The binder covers a largely helical surface of a bacterial TrmH family RNA methyltransferase. One long target helix supplies most of the site, presenting a mix of aliphatic, aromatic and polar side chains, and neighbouring helices and loops complete it. The binder is a 90-residue miniprotein that meets this surface with its first two helices and nearby loops.

Target sequence: MTGYFGIGIFMPKNETNMGTLWRSAAILGASFIFTIGKRYKKQSTDTNKSWTEIPLYHYTDFEDFFRHLPYSCQLVAVELDGKAVPVEQFRHPERCVYLLGAEDHGLPPTVLAKCHHLVQLPGETSLNVASAGTVVLYDRHLKSALAKQL

Starting binder: ARQELRNTFFAVARVVANHPSPEGVNLLRELVNYQAKYLEQQENGQYADLVSLLSRMVDEYEKIFRDNPGASKEELGRMLSEKLDEFAAQ

The predicted pose of the binder on its target:
């Protein structure tokens, strides 16, 4: 699956999570990465741009982000919710944007209500947000690679 | 597909080597575990050798962190990169 997708964090706590997710997302084929809200001052922690070939966008709040959702993209929340689909059973839309919540309490219910899909990772939330995002994108890659074999 | 999956995993492993952290190694372990479970559910025995290779590589990453608690990130990065290169040659 070659599709179009982006990934981002709602109210990120620190630059380390963003940098880690940015590097992983670029490797796994994402078209962009983003943040919603500002929990920290912008600081350049990346002094080497060879691995950061995709743009980073900043949105003031969820309404701002949702208004700018790319055309035909479905919004996929990565969350522990009773209605969430286990990631192993999830069919990734060809065009979508993945949204991760803050590590301390995830995504607000008002945000979840606007998402087209809810996906949950296996087990408890032992993974930090950057790792959770990487697992979701890796699942997309795994399924795409296997489909090409057929 | 086997080559593509191997190459992508090694690319993620290289990022971890370039920015060493216990969280990065745990991520690699989670990716191996997830991939193994998914491929088993697909009854694809042809990927068993791939999963075994990736698991052994992560075993070595975990050992490097465990055995070198005082090492700098630069030292860990060198050790992880060397180990990854050994596995990439297989």
């Amino acid at each position: 699956m070659t599709g179009y997708f982006g990934i981002g964090i709602f109210m990120p706590k620190n630059e380390t999570n963003m940098g880690t997710l940015w590097r992983s997302a670029a490797i796994l084929g994402a078209s962009f990465i983003f943040t919603i809200g500002k929990r920290y001052k912008k600081q350049s922690t990346d002094t080497n741009k060879s691995w950061t070939e995709i743009p980073l966008y900043h949105y003031t709040d969820f309404e701002d982000f949702f208004r700018h959702l790319p055309y035909s993209c479905q919004l996929v929340a990565v969350e522990l919710d009773g209605k969430a689909v286990p990631v192993e059973q999830f069919r990734h839309p060809e065009r979508c944007v993945y949204l991760l919540g803050a590590e301390d309490h995830g995504l607000p219910p008002t945000v979840l209500a606007k998402c087209h899909h809810l996906v949950q990772l296996p087990g408890e939330t032992s993974l930090n947000v950057a790792s959770a995002g990487t697992v979701v994108l890796y699942d997309r890659h795994l399924k795409s690679a296997l489909a090409k074999q057929l | 597909a086997r080559q593509e999956l191997r190459n992508t995993f090694f690319a993620v492993a290289r990022v971890v080597a370039n920015h060493p952290s216990p969280e990065g190694v745990n991520l690699l372990r989670e990716l191996v575990n997830y991939q193994a479970k998914y491929l088993e559910q697909q009854e694809n025995g042809q990927y068993a050798d791939l999963v075994s290779l990736l698991s052994r590589m992560v075993d070595e990453y975990e050992k490097i962190f465990r055995d070198n608690p005082g090492a700098s990130k630069e030292e860990l990065g060198r050790m992880l990169s060397e180990k990854l290169d050994e596995f990439a040659a297989q």

Every effect reported here rests on an interface score from a predicted structure, so structures and outcomes alike are computed, not measured. Each mutant is made from, and compared with, the parent, meaning the best design up to that point.

## Mutant 1: T8Q

Binder Thr8, in helix 1, lies against target His141 and hydrogen-bonds to it. The predicted interface score for T8Q is far worse than the parent's. The mutant cannot be placed reliably on the target, so its contacts are unknown. Glutamine may be too long for the space threonine occupies.

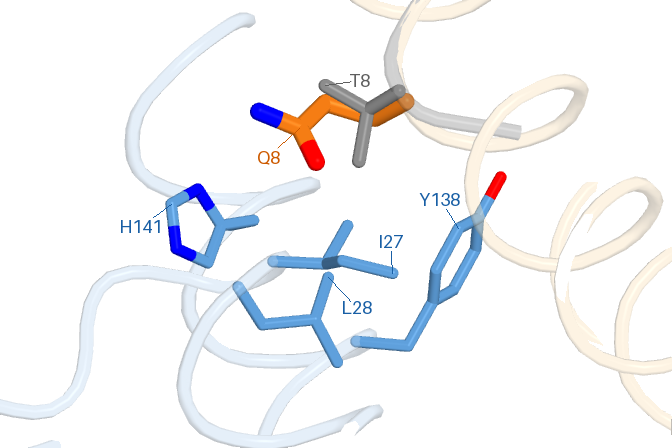
T8Q, with the old side chain in gray, the new one in orange, and target Ile27, Leu28, Tyr138 and His141 in blue. The close-ups each come from a single predicted structure, whose polar contacts are dashed; the text counts only contacts that most of the models share.

## Mutant 2: L27M, Y34R, K37D

All three edits fall in helix 2. Binder Leu27 touches target Ser131 and Thr134, Tyr34 rests on target Val87 and Glu88 and hydrogen-bonds to Asp139, and Lys37 has no lasting contact. Under these edits, the interface is predicted to become much weaker. No dependable binding mode emerges. Losing the tyrosine is a plausible cause, but the edits cannot be separated.

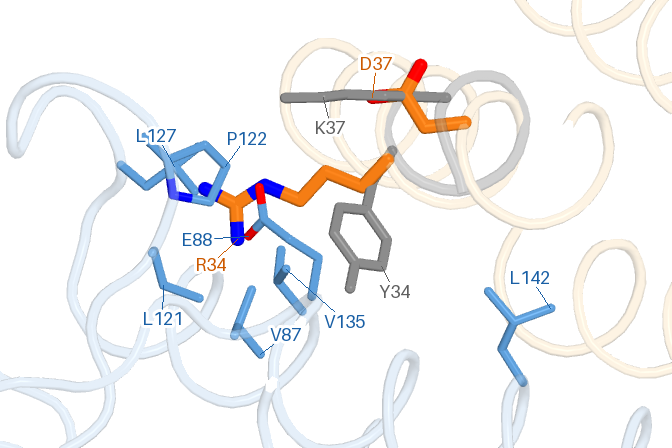
Y34R and K37D overlaid on the parent's pose, with target residues including Val87, Glu88, Pro122 and Val135.

## Mutant 3: T8S, E23K, L31R

Binder Thr8 contacts target His141, Glu23 makes no regular contact, and Leu31 sits on target Val135 and Tyr138. Predicted affinity comes out far behind the parent's, and the model settles on no clear complex. Arginine on a hydrophobic patch is likely costly, though the other edits may contribute.

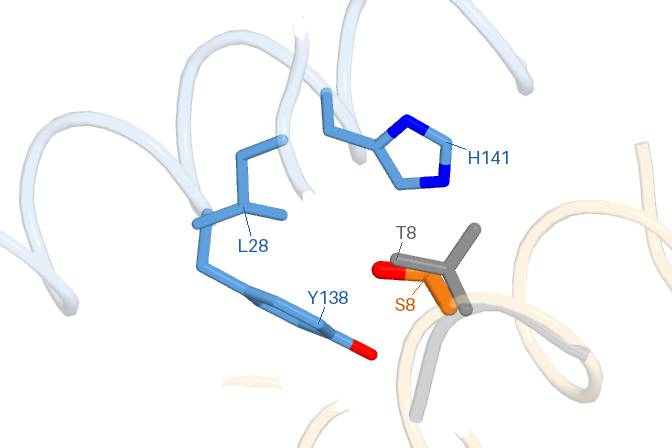
T8S overlaid on the parent's pose, with target Leu28, Tyr138 and His141.

## Mutant 4: H19E

Binder His19, in the loop after helix 1, leans on target Arg23. The computed interface score for H19E is far better than the parent's, and the edit is carried forward. Glu19 forms a salt bridge with Arg23 and also touches target Thr45. Giving the arginine a negatively charged partner probably explains the gain.

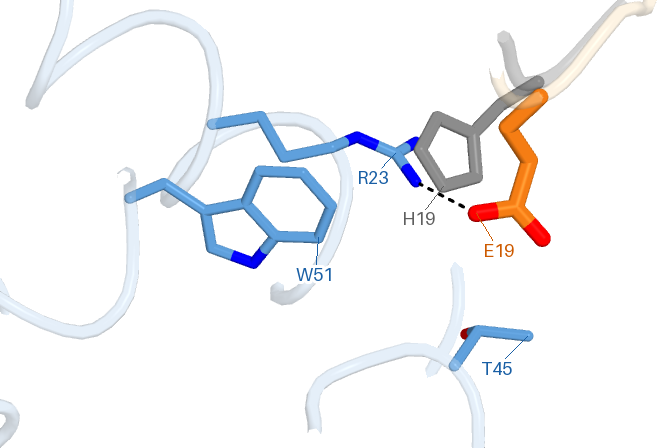
H19E with target Arg23, Thr45 and Trp51.

## Mutant 5: V15D

Binder Val15, in helix 1, touches target Arg23 and Ile27. Under V15D, the interface is expected to become stronger, and this mutant becomes the parent. Asp15 keeps both contacts and adds a salt bridge to Arg23, which seems to outweigh the loss of packing between binder Ala11 and target Ile27.

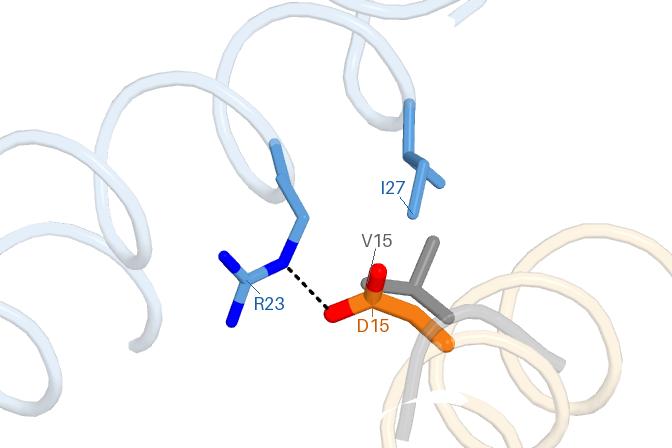
V15D with target Arg23 and Ile27.

## Mutant 6: L27S

Binder Leu27 lies across target Ser131 and Thr134. The modelled affinity of L27S comes out behind the parent's. Ser27 hydrogen-bonds to Ser131 but gives up the leucine's packing, and that bond apparently does not make up for so small a side chain.

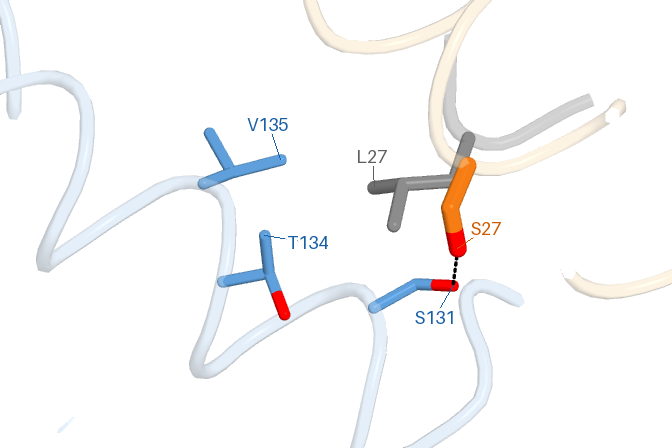
L27S with target Ser131, Thr134 and Val135.

## Mutant 7: E4D, F9Y, Q35Y

Binder Glu4 touches target His141 and Ala145 and forms a salt bridge with Lys148. Binder Phe9 and Gln35 both meet target Tyr138, the glutamine with a hydrogen bond. The predicted interface score is far worse than the parent's. The shorter Asp4 loses the salt bridge and only grazes His141. Both new tyrosines contact Tyr138, and Tyr35 reaches target Leu142, but the glutamine's hydrogen bond is gone. The lost polar contacts or the added bulk could be responsible.

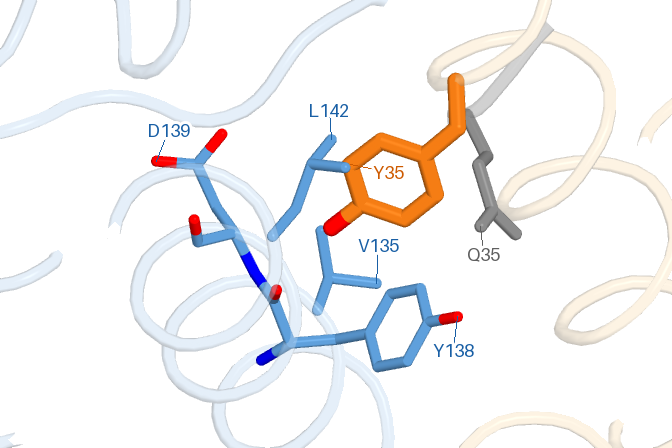
Q35Y with target Val135, Tyr138, Asp139 and Leu142.

## Mutant 8: N44L

Binder Asn44, in the loop after helix 2, has no consistent partner on the target. Under N44L, the predicted interface becomes neither stronger nor weaker, and the parent stays. Leu44 reaches target Leu146, but this contact may be too peripheral to matter much.

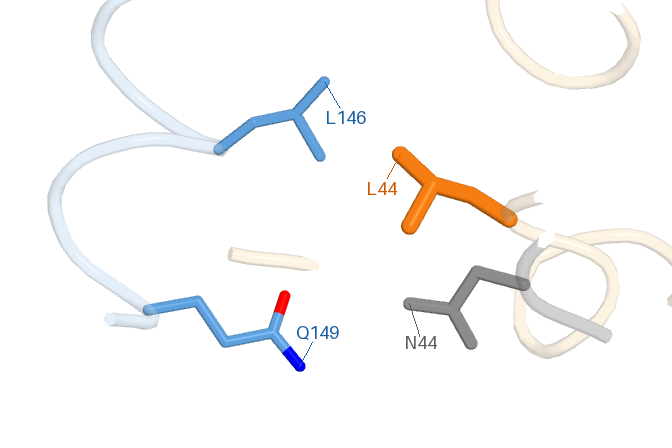
N44L with target Leu146 and Gln149.

## Mutant 9: Q41R

Binder Gln41, in helix 2, makes no sustained contact with the target. The predicted affinity of Q41R comes out even with the parent's, and the edit is not kept. Arg41 only brushes target Glu88 and forms no salt bridge, which may be why the opposite charges bring no gain.

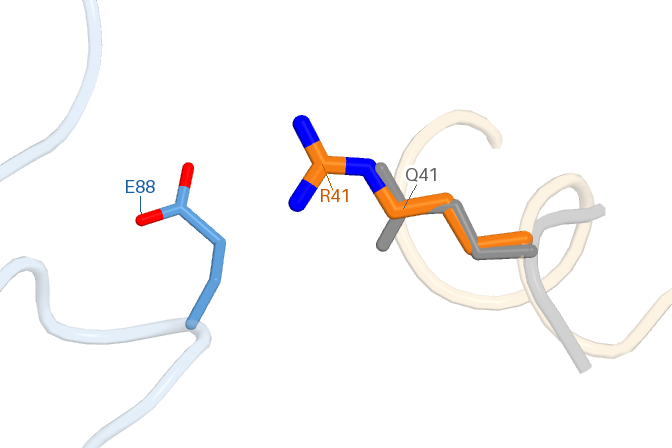
Q41R with target Glu88.

## Mutant 10: F9L, D15Y, Y34M

Binder Phe9 touches target Tyr138, Asp15 pairs with target Arg23, and Tyr34 hydrogen-bonds to target Asp139. The computed interface score is far worse than the parent's, and the binder's placement becomes uncertain. The edits remove both the charge facing Arg23 and the hydroxyl facing Asp139, and either loss could matter.

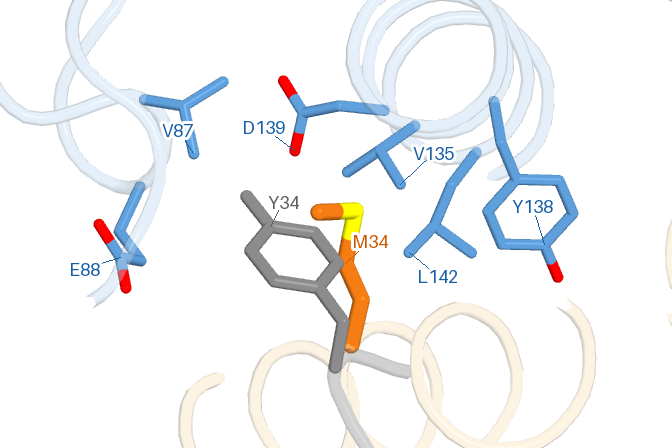
Y34M with target residues including Val87, Glu88, Tyr138 and Asp139.

## Mutant 11: A11K

Binder Ala11, in helix 1, is only just in reach of target Ile27. Under A11K, the interface is expected to stay about as strong, so the parent is unchanged. Lys11 lies against Ile27, presumably through its aliphatic stem, but the added contact brings no evident benefit.

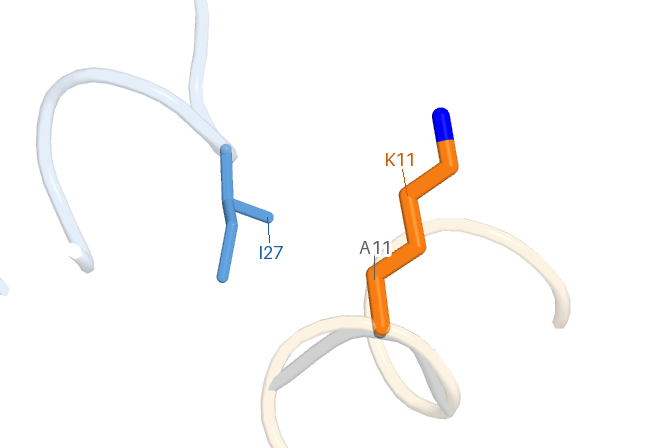
A11K with target Ile27.

## Mutant 12: L27I

This edit swaps binder Leu27, on target Ser131 and Thr134, for its isomer. Modelled affinity comes out level with the parent's, and leucine stays. The isoleucine keeps both contacts, suggesting that either branching pattern fills the space adequately.

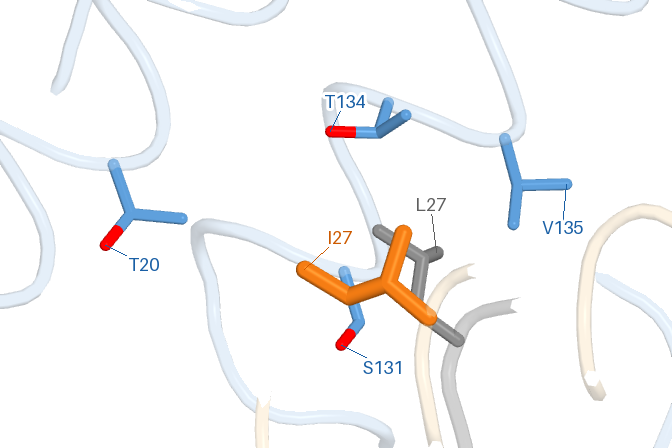
L27I with target Thr20, Ser131, Thr134 and Val135.

## Mutant 13: T8Q

T8Q is now made in the parent carrying Asp15 and Glu19, where Thr8 still hydrogen-bonds to target His141. The predicted interface score is worse than the parent's. Gln8 keeps a hydrogen bond to His141 and adds contacts with target Leu28 and Tyr138, so lost contacts do not explain the drop. Crowding by the longer side chain would fit both T8Q results.

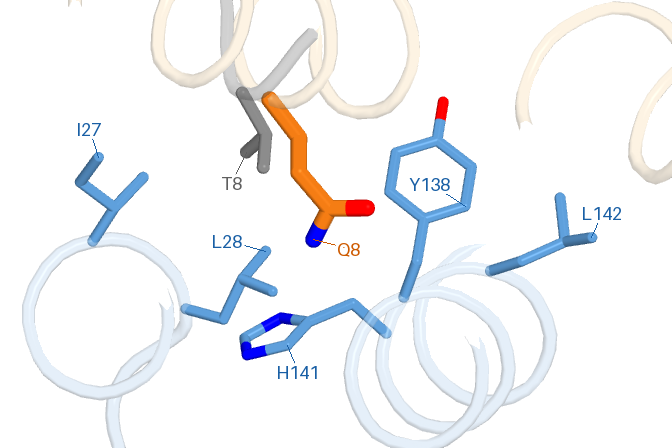
T8Q with target Ile27, Leu28, Tyr138, His141 and Leu142.

## Mutant 14: V12L, E19H, N44L

In the parent, binder Val12 scarcely reaches target Ile27, Glu19 now only skims target Arg23, and Asn44 has no stable contact. Under these edits, the interface is predicted to become stronger, and all three are carried forward.

Leu12 fits against target Ser24, Ile27 and Tyr138. His19 hydrogen-bonds to Arg23 and touches target Thr45, Leu44 meets target Leu146, and binder Asp15 gains a hydrogen bond to target Asn48. Since N44L alone is neutral, fuller packing at position 12 is an attractive explanation, but it is not isolated from the other edits. Glu19 is probably dispensable because Asp15 already pairs with the arginine.

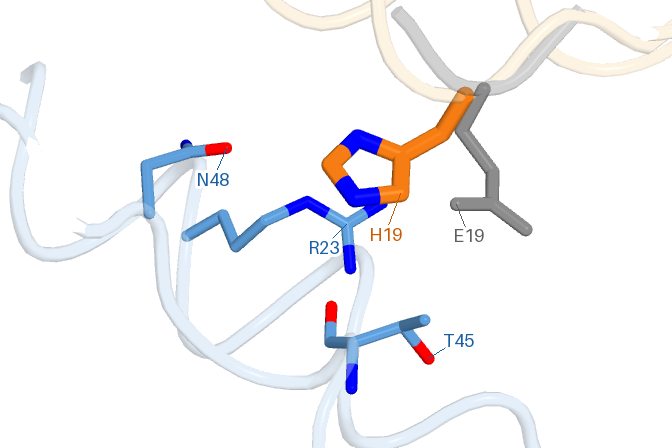
E19H with target Arg23, Thr45 and Asn48.

## Mutant 15: L54T

Binder Leu54 sits in helix 3, without regular contact with the target. The predicted affinity of L54T comes out even with the parent's, and the edit is dropped. Thr54 makes no lasting contact either, which fits the result. Elsewhere, binder Asp15 loses its bond to target Asn48, and binder Gln35 its contact with target Leu142, at no apparent cost.

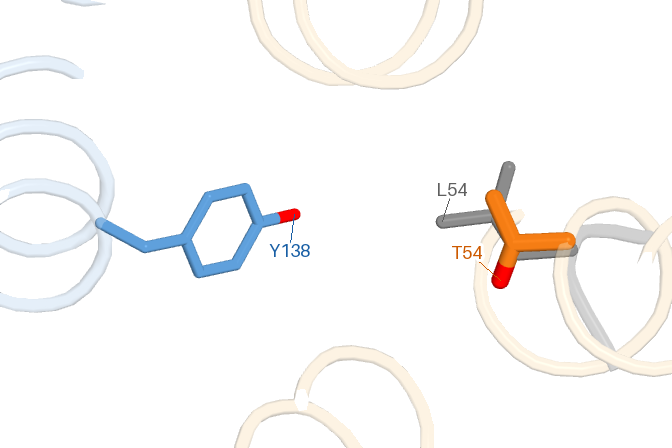
L54T with target Tyr138.

## Mutant 16: L5M, L27N, Q35V

Binder Leu5 touches target Leu142 and Ala145, Leu27 covers target Ser131 and Thr134, and Gln35 meets target Tyr138 and Leu142. The computed interface score is about equal to that of the parent, which stays. Met5 keeps Leu142 and makes a backbone hydrogen bond to Tyr138. Asn27 touches Ser131 and hydrogen-bonds to target Asn128, while Val35 contacts Tyr138 without the glutamine's hydrogen bond. Several other contacts shift, so gains and losses may cancel.

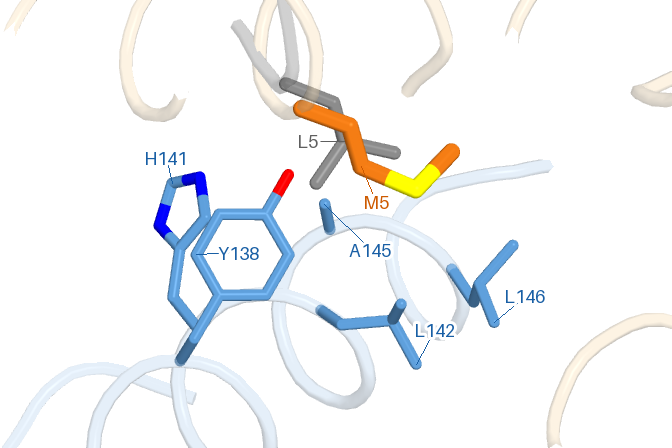
L5M with target Tyr138, His141, Leu142, Ala145 and Leu146.

## Mutant 17: H19R

Binder His19 hydrogen-bonds to target Arg23 and touches Thr45. Under H19R, the modelled interface becomes neither stronger nor weaker, and histidine is retained. Arg19 touches both residues and hydrogen-bonds to the Thr45 backbone, perhaps offsetting the cost of a positive charge beside Arg23.

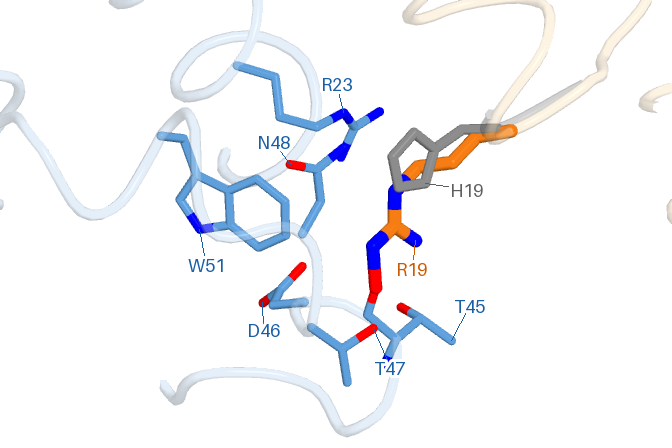
H19R with target residues including Arg23, Thr45, Asp46 and Asn48.

## Mutant 18: F9L

Binder Phe9 rests on target Tyr138. The expected affinity of F9L comes out level with the parent's, and the edit is not kept. Leu9 holds the same contact, so an aromatic ring seems unnecessary. This hints that the other edits drive the loss in mutant 10, although the parents differ.

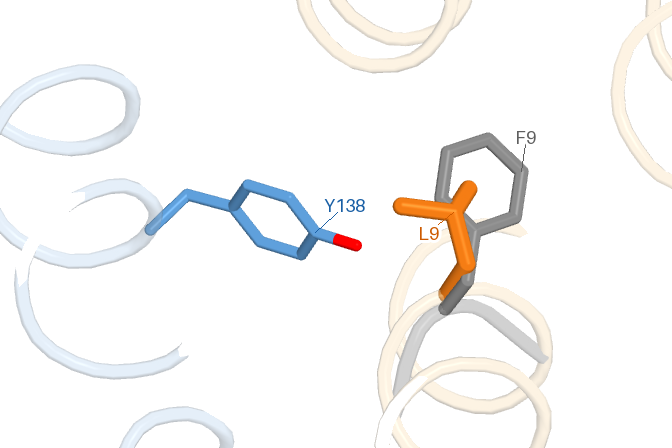
F9L with target Tyr138.

## Mutant 19: Y47H

Binder Tyr47, in a loop, lies on target Leu146. The predicted interface score for Y47H is about the same as the parent's, so tyrosine stays. His47 keeps that contact and adds a hydrogen bond to target Gln149, which may be too exposed to water to add much.

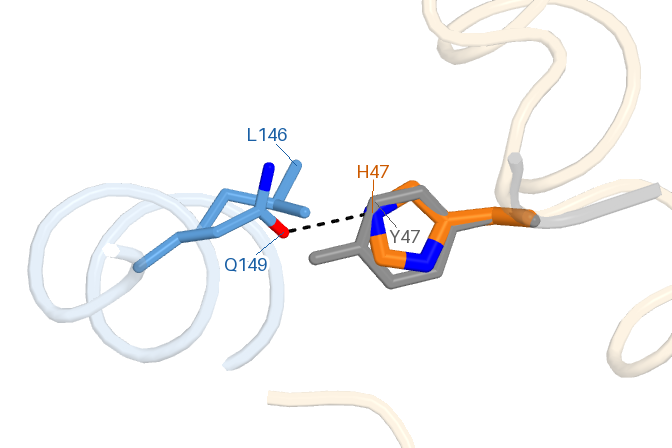
Y47H with target Leu146 and Gln149.

## The resulting design

The best design overall is mutant 14, with a confidently modelled interface that ranks far above the starting one. It differs from the start by V12L, V15D and N44L, since position 19 has returned to histidine.

Final binder: ARQELRNTFFALARDVANHPSPEGVNLLRELVNYQAKYLEQQELGQYADLVSLLSRMVDEYEKIFRDNPGASKEELGRMLSEKLDEFAAQ

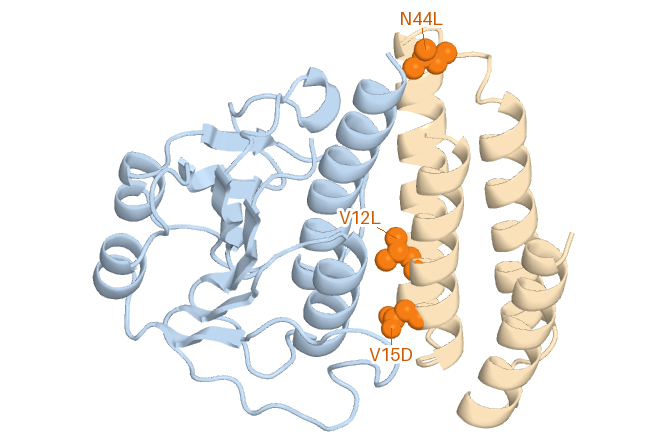
The final complex, with the target in pale blue, the binder in pale orange, and side chains that differ from the start as orange spheres.

## What the target wants from a binder

The predictions favor an acidic side chain within salt-bridge reach of target Arg23. Both single edits that improve the design supply one, at binder position 19 or 15. With Asp15 present, position 19 accepts histidine or even arginine.

They also favor hydrophobic packing around target Tyr138, from Phe or Leu at binder position 9 and leucines at 12 and 31. Binder position 27 does equally well with Leu or Ile and worse with Ser, while Asn is tolerated alongside other edits. Compact Thr8 is preferred to glutamine against target His141. The best design also pairs binder Tyr34 with target Asp139 and binder Glu4 with target Lys148, although the evidence for positions 4, 12, 31 and 34 comes only from combined edits.

The predictions argue against glutamine at position 8 and, less directly, against a charge at 31, a shorter acid at 4 or replacing Tyr34. Extra contacts from binder positions 11, 41, 44 and 47 bring no predicted gain on their own.